# Interface edits in an antibody Fv against acyl carrier protein

The target is acyl carrier protein from Gammaproteobacteria.

Target sequence: MDTKQLRELILTELCNIAPEIEKDEVPDDQDFREALELDSMDFLSLVIAVSQQTKVNIPEVDYPKVLTLNDMINYINNN

Starting Fv: VH: QVQLVQSGAEVKKPGASVKVSCKASGYTFINSYIHWVRQAPGQGLEWMGYIDPVLNITKYAQNFQDRVTMTRDTSISTAYMELSRLRSDDTAVYYCARASEESKQMILGYWGQGTTVTVSS VL: DIVMSQSPSSLSASVGDRVTITCKSSQSLFFSIKNANRLAWYQQKPGKSPKLLIYWASNRASGVPDRFSGSGSGTDFTLTISSLQPEDFATYYCQQHQSGVTFGQGTKLEIK

Co-folded model of the target and the binder:
């Protein structure tokens, strides 16, 4: 999956979880939880949804590596 | 009633480590981040970082990134902050804090009593 | 990092005075999702833990007297005490949470 497709997938799942958020409000390099005021369960739902759609396993020990949009894209592309 | 009760005062020598505990009560421990903030004598507040106790994810202020470790034990509702390679300018009061119910995880509505750490040779 | 600058560093005032403390951030604190600014104010008395006064720039925390008010937006924020009481002599800190956490350096309010 190319980077543009992956970015759109992540933004779509994020807006599904938090419908008040617009895709253009999502920063590239800031922590989702802080920048968008997501609680821990919303973040977990995002990671699970992205993991399922991309078929890339994201174990709990790696959650710190996927806190930003760009970090999540890079993680998926390298795993 | 929400309470954050911290461990007692510590006296350390340069190069040592200190581990401060913060025992929470009066709320569901995993529902709020625990922040750590320090205050050197006569100085302002300096944010050190937080732990998300649900996901066990930490974020550290850049100045502390290589010396601080924040952990938690959910079975006893307790957060810990460990600072290594202590210097004399690490002498401060160390506070734990959690978010207010009226606010998001980054606004510090409840504070521990503070733990004085003195670093002297 | 977002730098927070408070003004003045200290001031002296009398009971009954109107006091204004300002806080300026190096970047906008506006958060469009909530249409609000990610700015808080804290009071700290000597030997005590800080106490939350104001959150989201203008909302009083529970139990805070209505003589305390916050205002401002973007990069410029103000804490006002409309009629100073003896118990209000303390140090006041602003705090941003737009990106991580940063405190202002503090404003010490002393009795004249």
């Amino acid at each position: 999956m190319d980077t543009k497709q992956l970015r759109e997938l992540i933004l779509t799942e994020l807006c599904n979880i938090a419908p008040e958020i617009e895709k253009d409000e999502v920063p590239d390099d800031q922590d989702f939880r802080e920048a968008l005021e997501l609680d821990s369960m919303d973040f977990l739902s995002l990671v699970i949804a992205v993991s399922q759609q991309t078929k890339v396993n994201i174990p709990e020990v790696d959650y710190p590596k996927v806190l930003t949009l760009n970090d999540m894209i890079n993680y998926i592309n390298n795993n | 009633q929400v309470q954050l009760v911290q461990s007692g005062a510590e006296v350390k020598k340069p190069g040592a480590s200190v581990k401060v505990s913060c025992k929470a009560s009066g709320y569901t421990f995993i529902n709020s981040y625990i922040h750590w903030v320090r205050q050197a004598p006569g100085q302002g507040l300096e944010w050190m970082g937080y732990i998300d106790p649900v996901l066990n994810i930490t974020k550290y202020a850049q100045n502390f990134q290589d010396r601080v470790t924040m952990t938690r034990d959910t079975s006893i509702s307790t957060a810990y902050m460990e600072l290594s390679r202590l210097r004399s300018d690490d002498t401060a009061v160390y506070y734990c804090a959690r978010a207010s119910e009226e606010s998001k995880q980054m606004i510090l509505g409840y504070w521990g009593q503070g733990t004085t750490v003195t670093v002297s040779s | 990092d977002i730098v927070m600058s408070q003004s003045p560093s200290s001031l002296s005032a009398s009971v009954g005075d109107r006091v204004t403390i300002t806080c300026k951030s190096s970047q906008s604190l506006f958060f469009s999702i909530k249409n609000a600014n990610r700015l808080a104010w804290y009071q700290q008395k000597p030997g005590k833990s800080p106490k939350l006064l104001i959150y989201w720039a203008s909302n009083r925390a529970s139990g805070v007297p209505d003589r305390f008010s916050g205002s401002g937006s973007g990069t410029d924020f103000t804490l006002t005490i409309s009629s100073l009481q003896p118990e209000d002599f303390a140090t006041y800190y602003c705090q941003q949470h737009q990106s991580g956490v940063t405190f202002g350096q503090g404003t010490k309010l002393e009795i004249k």

All structures and effects described here are computed rather than measured, with each outcome drawn from a comparison of predicted interfaces.

## 1. H:D52A

The first candidate places alanine at H:D52 in CDR-H2 (H: and L: mark the sequentially numbered heavy and light chains; target residues have no prefix). The aspartate forms a salt bridge with R33 and a hydrogen bond with S40. The edit is predicted to impair binding severely. No reliable binding mode emerges, plausibly because a methyl group can supply neither interaction.

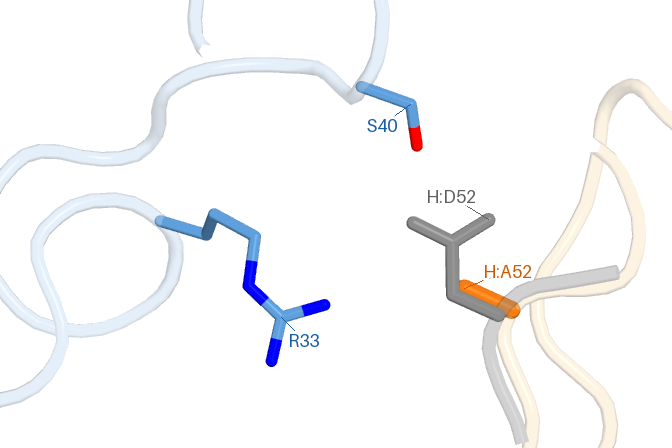
H:D52A overlaid on the parent pose, with the old side chain gray, the new one orange, and target R33 and S40 blue. Throughout, dashed lines are the polar contacts of just the one model drawn; a bond that most other predictions lack is treated as absent in the text.

## 2. H:D52S

Serine replaces the same aspartate, the partner of R33 and S40. The result is a large predicted loss, and the Fv again cannot be placed with confidence. A small hydroxyl group apparently cannot substitute for the carboxylate.

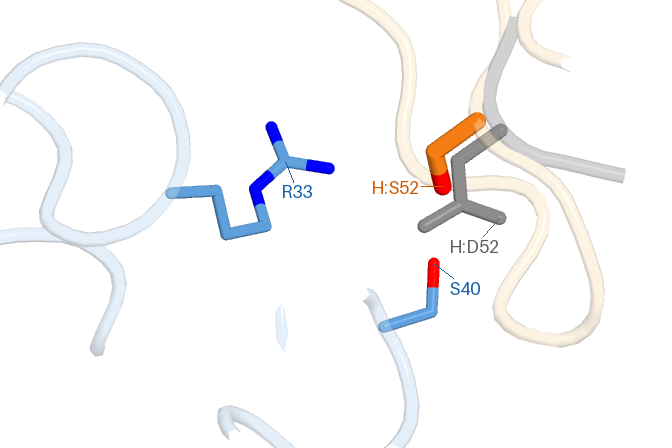
H:D52S overlaid on the parent pose beside target R33 and S40.

## 3. H:L108F

H:L108 in CDR-H3, which has no persistent contact with the target, becomes phenylalanine. Predicted binding is essentially unchanged, so the starting Fv remains the parent sequence. The ring finds no lasting partner either, which probably explains the indifference.

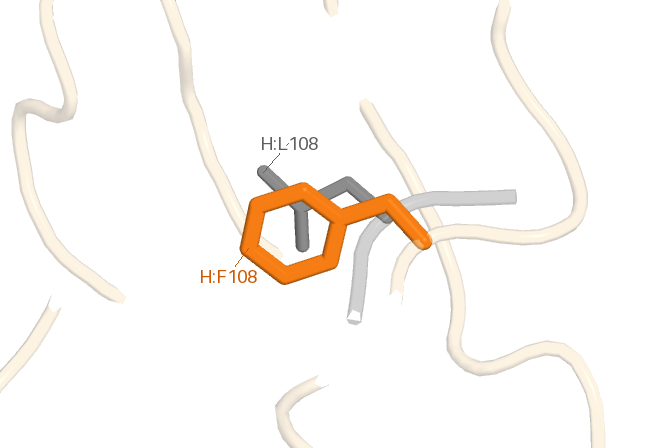
H:L108F, with no target residue near enough to show.

## 4. L:R38I

In CDR-L1, L:R38 hydrogen-bonds to the E34 backbone and pairs with the charge of E37. With isoleucine here, the candidate underperforms in silico. The new residue makes no stable target contact, while L:F31 shifts from E37 to A35 and L:K34 meets E37. These adjustments seem insufficient to replace the polar interactions.

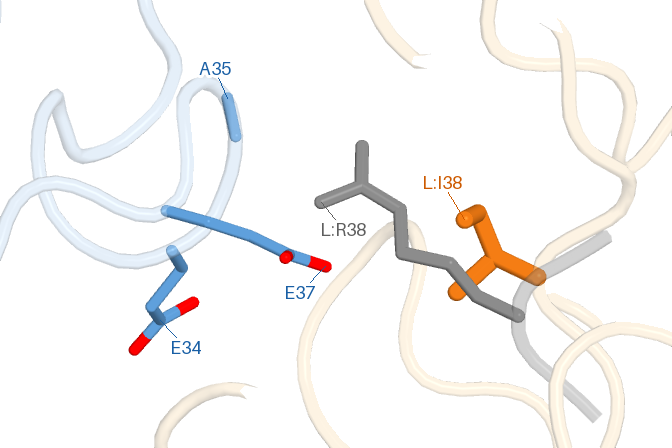
L:R38I with target E34, A35 and E37.

## 5. L:R38Y

Tyrosine now replaces the arginine that engages E34 and E37. The calculation disfavors this edit. The tyrosine lies against A35 and E37 and bonds to the A35 backbone, and L:F31 reaches A35, but both L:F31 and H:K104 lose E37. Together with the isoleucine result, this suggests that the acidic patch prefers a positive partner.

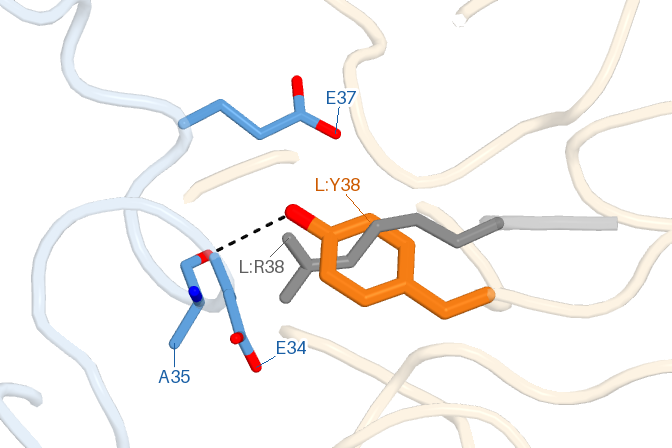
L:R38Y with target E34, A35 and E37.

## 6. L:I33L

L:I33 in CDR-L1, which rests against I21, E25 and L36, is exchanged for leucine. The edit is neutral in silico and is not kept. Leucine retains I21 and L36 but not E25, while L:F31 and L:R38 pick up A35. Either isomer appears able to cover this largely hydrophobic patch.

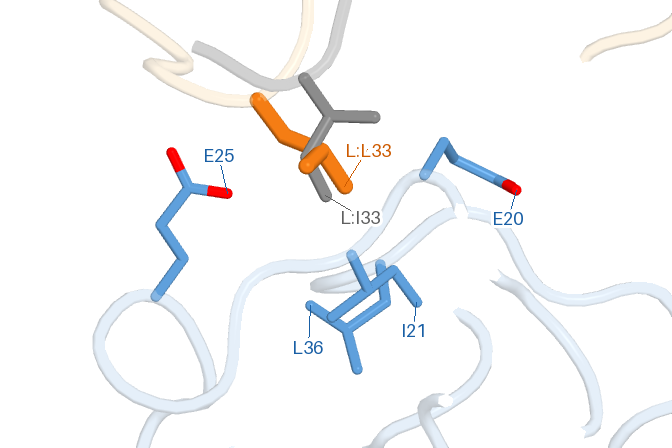
L:I33L with target E20, I21, E25 and L36.

## 7. H:Q105L

Leucine replaces H:Q105, a CDR-H3 residue with no consistent target partner. The edit is predicted to improve binding and enters the parent sequence. The leucine packs against E37 as H:K104 gives up that contact; H:S103 also gains a hydrogen bond to E37, and L:F31 touches A35. The benefit may come from covering the nonpolar stem of the glutamate while leaving its charged tip available.

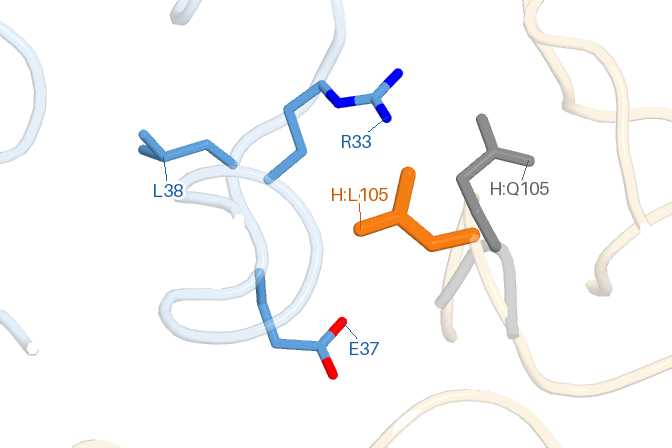
H:Q105L with target R33, E37 and L38.

## 8. H:Y33W

H:Y33 in CDR-H1, which hydrogen-bonds to target R33, becomes tryptophan. This candidate outperforms the parent sequence in silico and replaces it. The indole lies against R33 and E34 and hydrogen-bonds to S40. Its broader surface and new bond probably outweigh the loss of the tyrosine's bond, the H:S103 bond to E37 and the packing of H:K59 against E34.

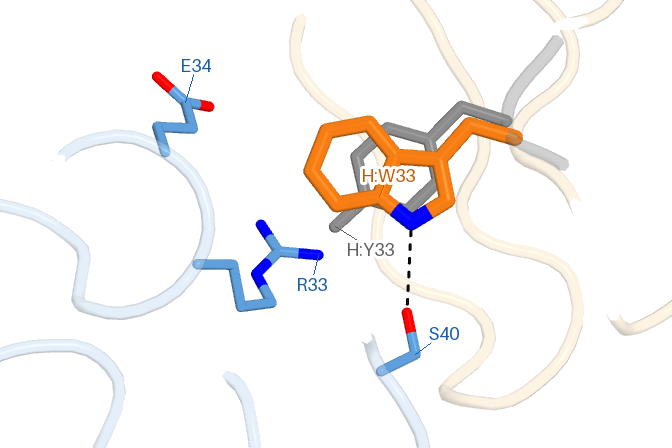
H:Y33W with target R33, E34 and S40.

## 9. H:V54M

Methionine is substituted for H:V54, which touches S40 from CDR-H2. The outcome is a predicted gain, and the edit is carried forward. Methionine keeps S40 and also reaches M41, so the longer, flexible side chain likely buries hydrophobic surface that valine leaves exposed.

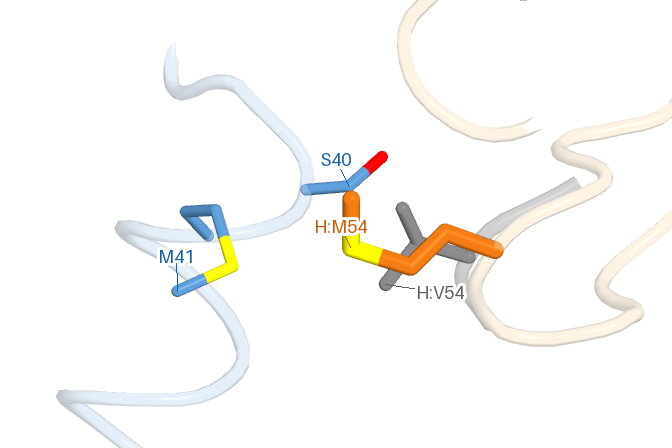
H:V54M with target S40 and M41.

## 10. H:K104N

In the current parent sequence, H:K104 of CDR-H3 forms a salt bridge with D39. Changing it to asparagine leaves predicted binding about level, and lysine stays. The amide hydrogen-bonds to E37 instead, apparently an even trade of polar contacts.

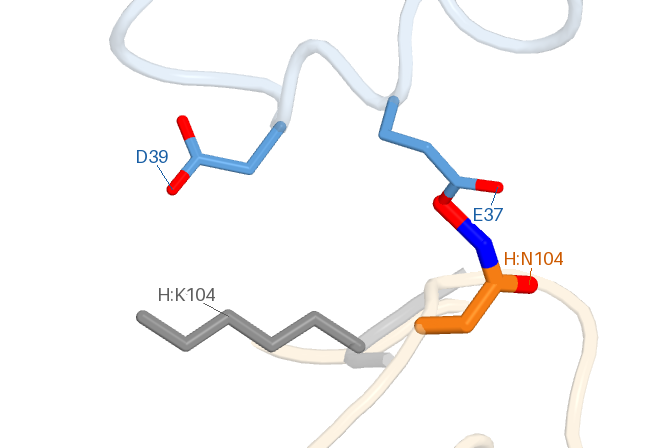
H:K104N with target E37 and D39.

## 11. H:D52P

Proline replaces H:D52, which still bonds to R33 and S40. The edit is predicted to diminish binding sharply. Proline only grazes those residues, H:W33 loses E34 and S40, and H:L55 loses F43. New contacts from H:I57 to R33 and F43, and from the L:G100 backbone to E34, do not compensate. Proline may distort the loop, but the missing carboxylate is the likelier cause, since alanine and serine lack it too.

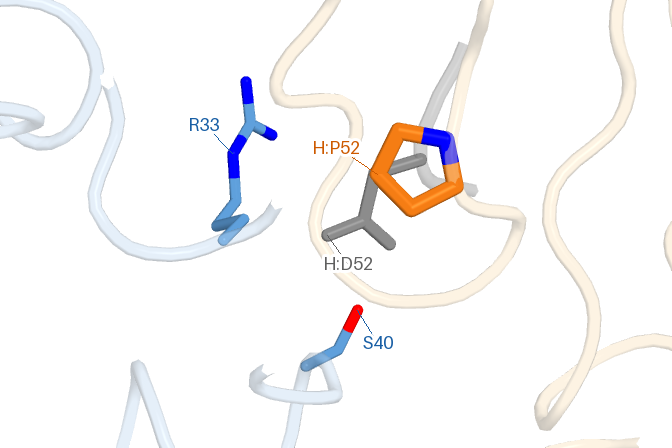
H:D52P with target R33 and S40.

## 12. L:I33L

Leucine is tested at L:I33 in the updated parent sequence, where isoleucine contacts E20, I21, E25 and L36. The calculation shows no clear preference, and isoleucine is retained. Leucine keeps all of these except E20, again suggesting that the exact branching matters little.

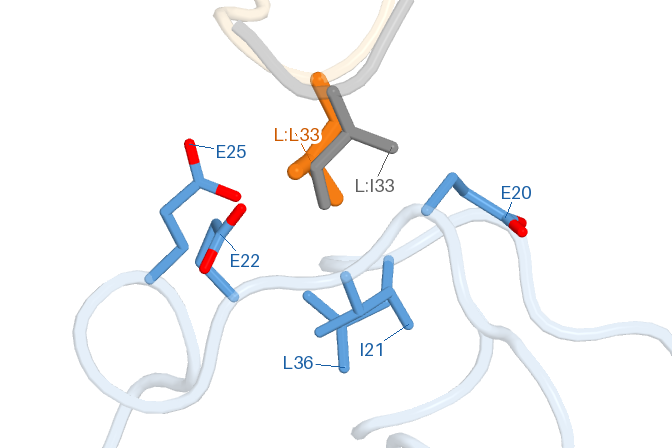
L:I33L with target E20, I21, E22, E25 and L36.

## 13. L:F31Y

This edit adds a hydroxyl to L:F31, the CDR-L1 ring lying against L36 and E37. It brings neither a predicted gain nor a loss and is not adopted. Tyrosine preserves the packing and bonds to the L36 backbone, but R33 loses its salt bridge with H:D52 and its contact with H:I57. These changes may cancel, although the contacts do not explain why losing that bridge is tolerated here.

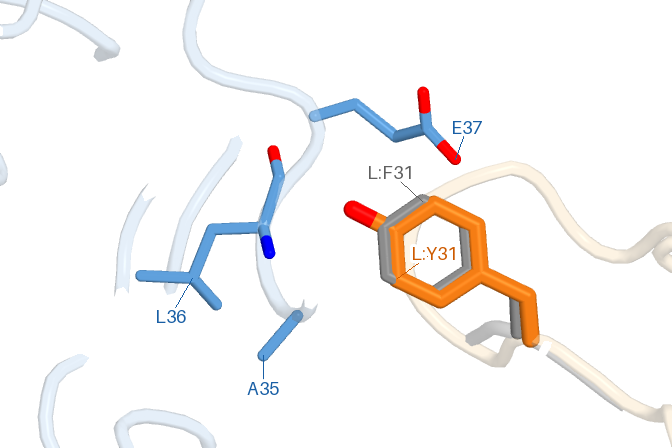
L:F31Y with target A35, L36 and E37.

## 14. L:H97F

Phenylalanine replaces L:H97 in CDR-L3, a hydrogen-bond partner of E37. The candidate roughly matches the parent sequence in silico, so histidine remains. The ring makes only marginal contact with E37, the L:R38 salt bridge disappears, and H:I57 leaves R33. Why these losses cost so little is not evident from the contacts.

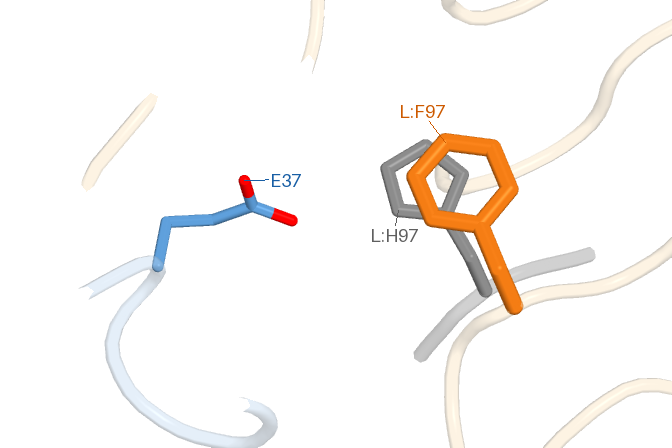
L:H97F with target E37.

## 15. H:S103A

H:S103 in CDR-H3, by now only brushing E37, is reduced to alanine. Predicted binding holds steady, and the parent sequence is unchanged. Alanine is just as peripheral, implying that the hydroxyl contributes little in this background.

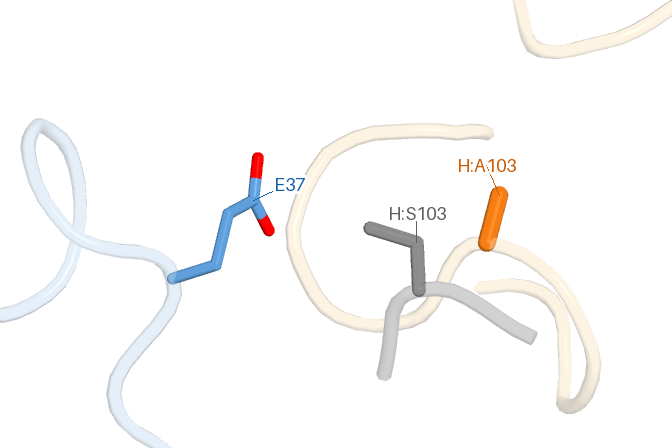
H:S103A with target E37.

## 16. H:M54K

Lysine takes the place of H:M54, which sits against S40 and M41. The edit is disfavored by the calculation, and methionine is kept. Lysine touches the same residues, so reach alone does not explain the difference. A likely cause is the cost of partly burying a charge beside M41.

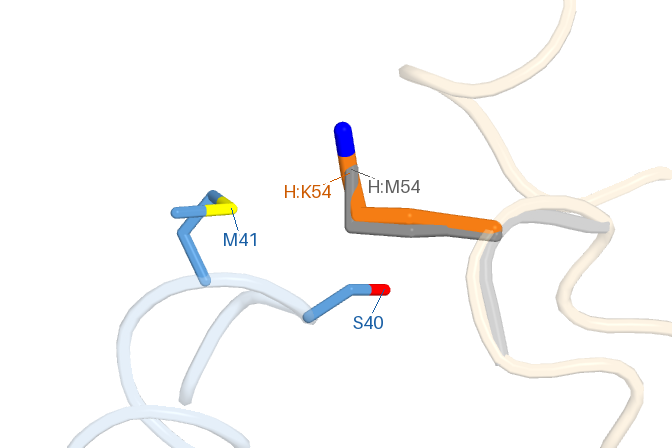
H:M54K with target S40 and M41.

## The preferred sequence and its interface

The highest-ranked candidate carries H:Y33W/H:V54M/H:Q105L and is predicted to bind far better than the starting Fv.

Its sequence is: VH: QVQLVQSGAEVKKPGASVKVSCKASGYTFINSWIHWVRQAPGQGLEWMGYIDPMLNITKYAQNFQDRVTMTRDTSISTAYMELSRLRSDDTAVYYCARASEESKLMILGYWGQGTTVTVSS VL: DIVMSQSPSSLSASVGDRVTITCKSSQSLFFSIKNANRLAWYQQKPGKSPKLLIYWASNRASGVPDRFSGSGSGTDFTLTISSLQPEDFATYYCQQHQSGVTFGQGTKLEIK

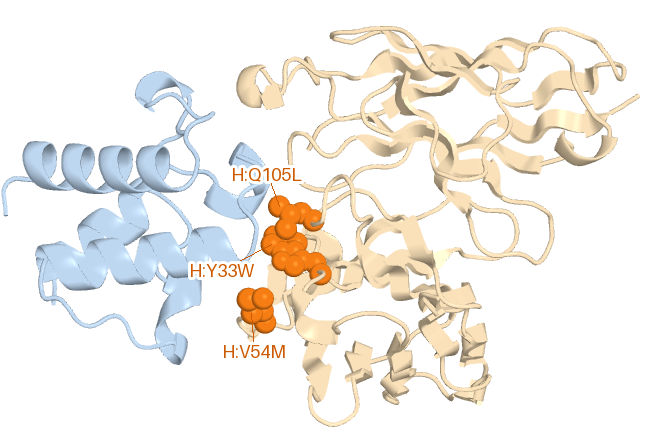
The final complex, with the target pale blue, the Fv pale orange and the side chains of H:Y33W/H:V54M/H:Q105L as orange spheres.

The predictions favor, above all, an aspartate at H:52 facing R33 and S40. Around it they prefer tryptophan at H:33 and a long, uncharged side chain such as methionine at H:54 to reach M41. In the modelled complex, H:Y50 and H:K59 also engage E34, while H:L55 and H:I57 cover the hydrophobic surface of F43, L44, Y63 and L67, though none of these binder positions is varied here.

Near the acidic E37 and D39, the calculation favors leucine at H:105 for packing and arginine at L:38. The arginine probably matters for its backbone hydrogen bonds as well as its charge, since its salt bridge can lapse without a clear penalty. An aromatic ring at L:31 and a branched aliphatic residue at L:33 suit the surface around L36, with room for conservative exchange. The edits tested at H:103, H:104, H:108 and L:97 make little predicted difference.

The predictions argue against removing the H:52 carboxylate, exchanging the L:38 arginine for a neutral hydrophobic or aromatic residue, and placing a positive charge at H:54.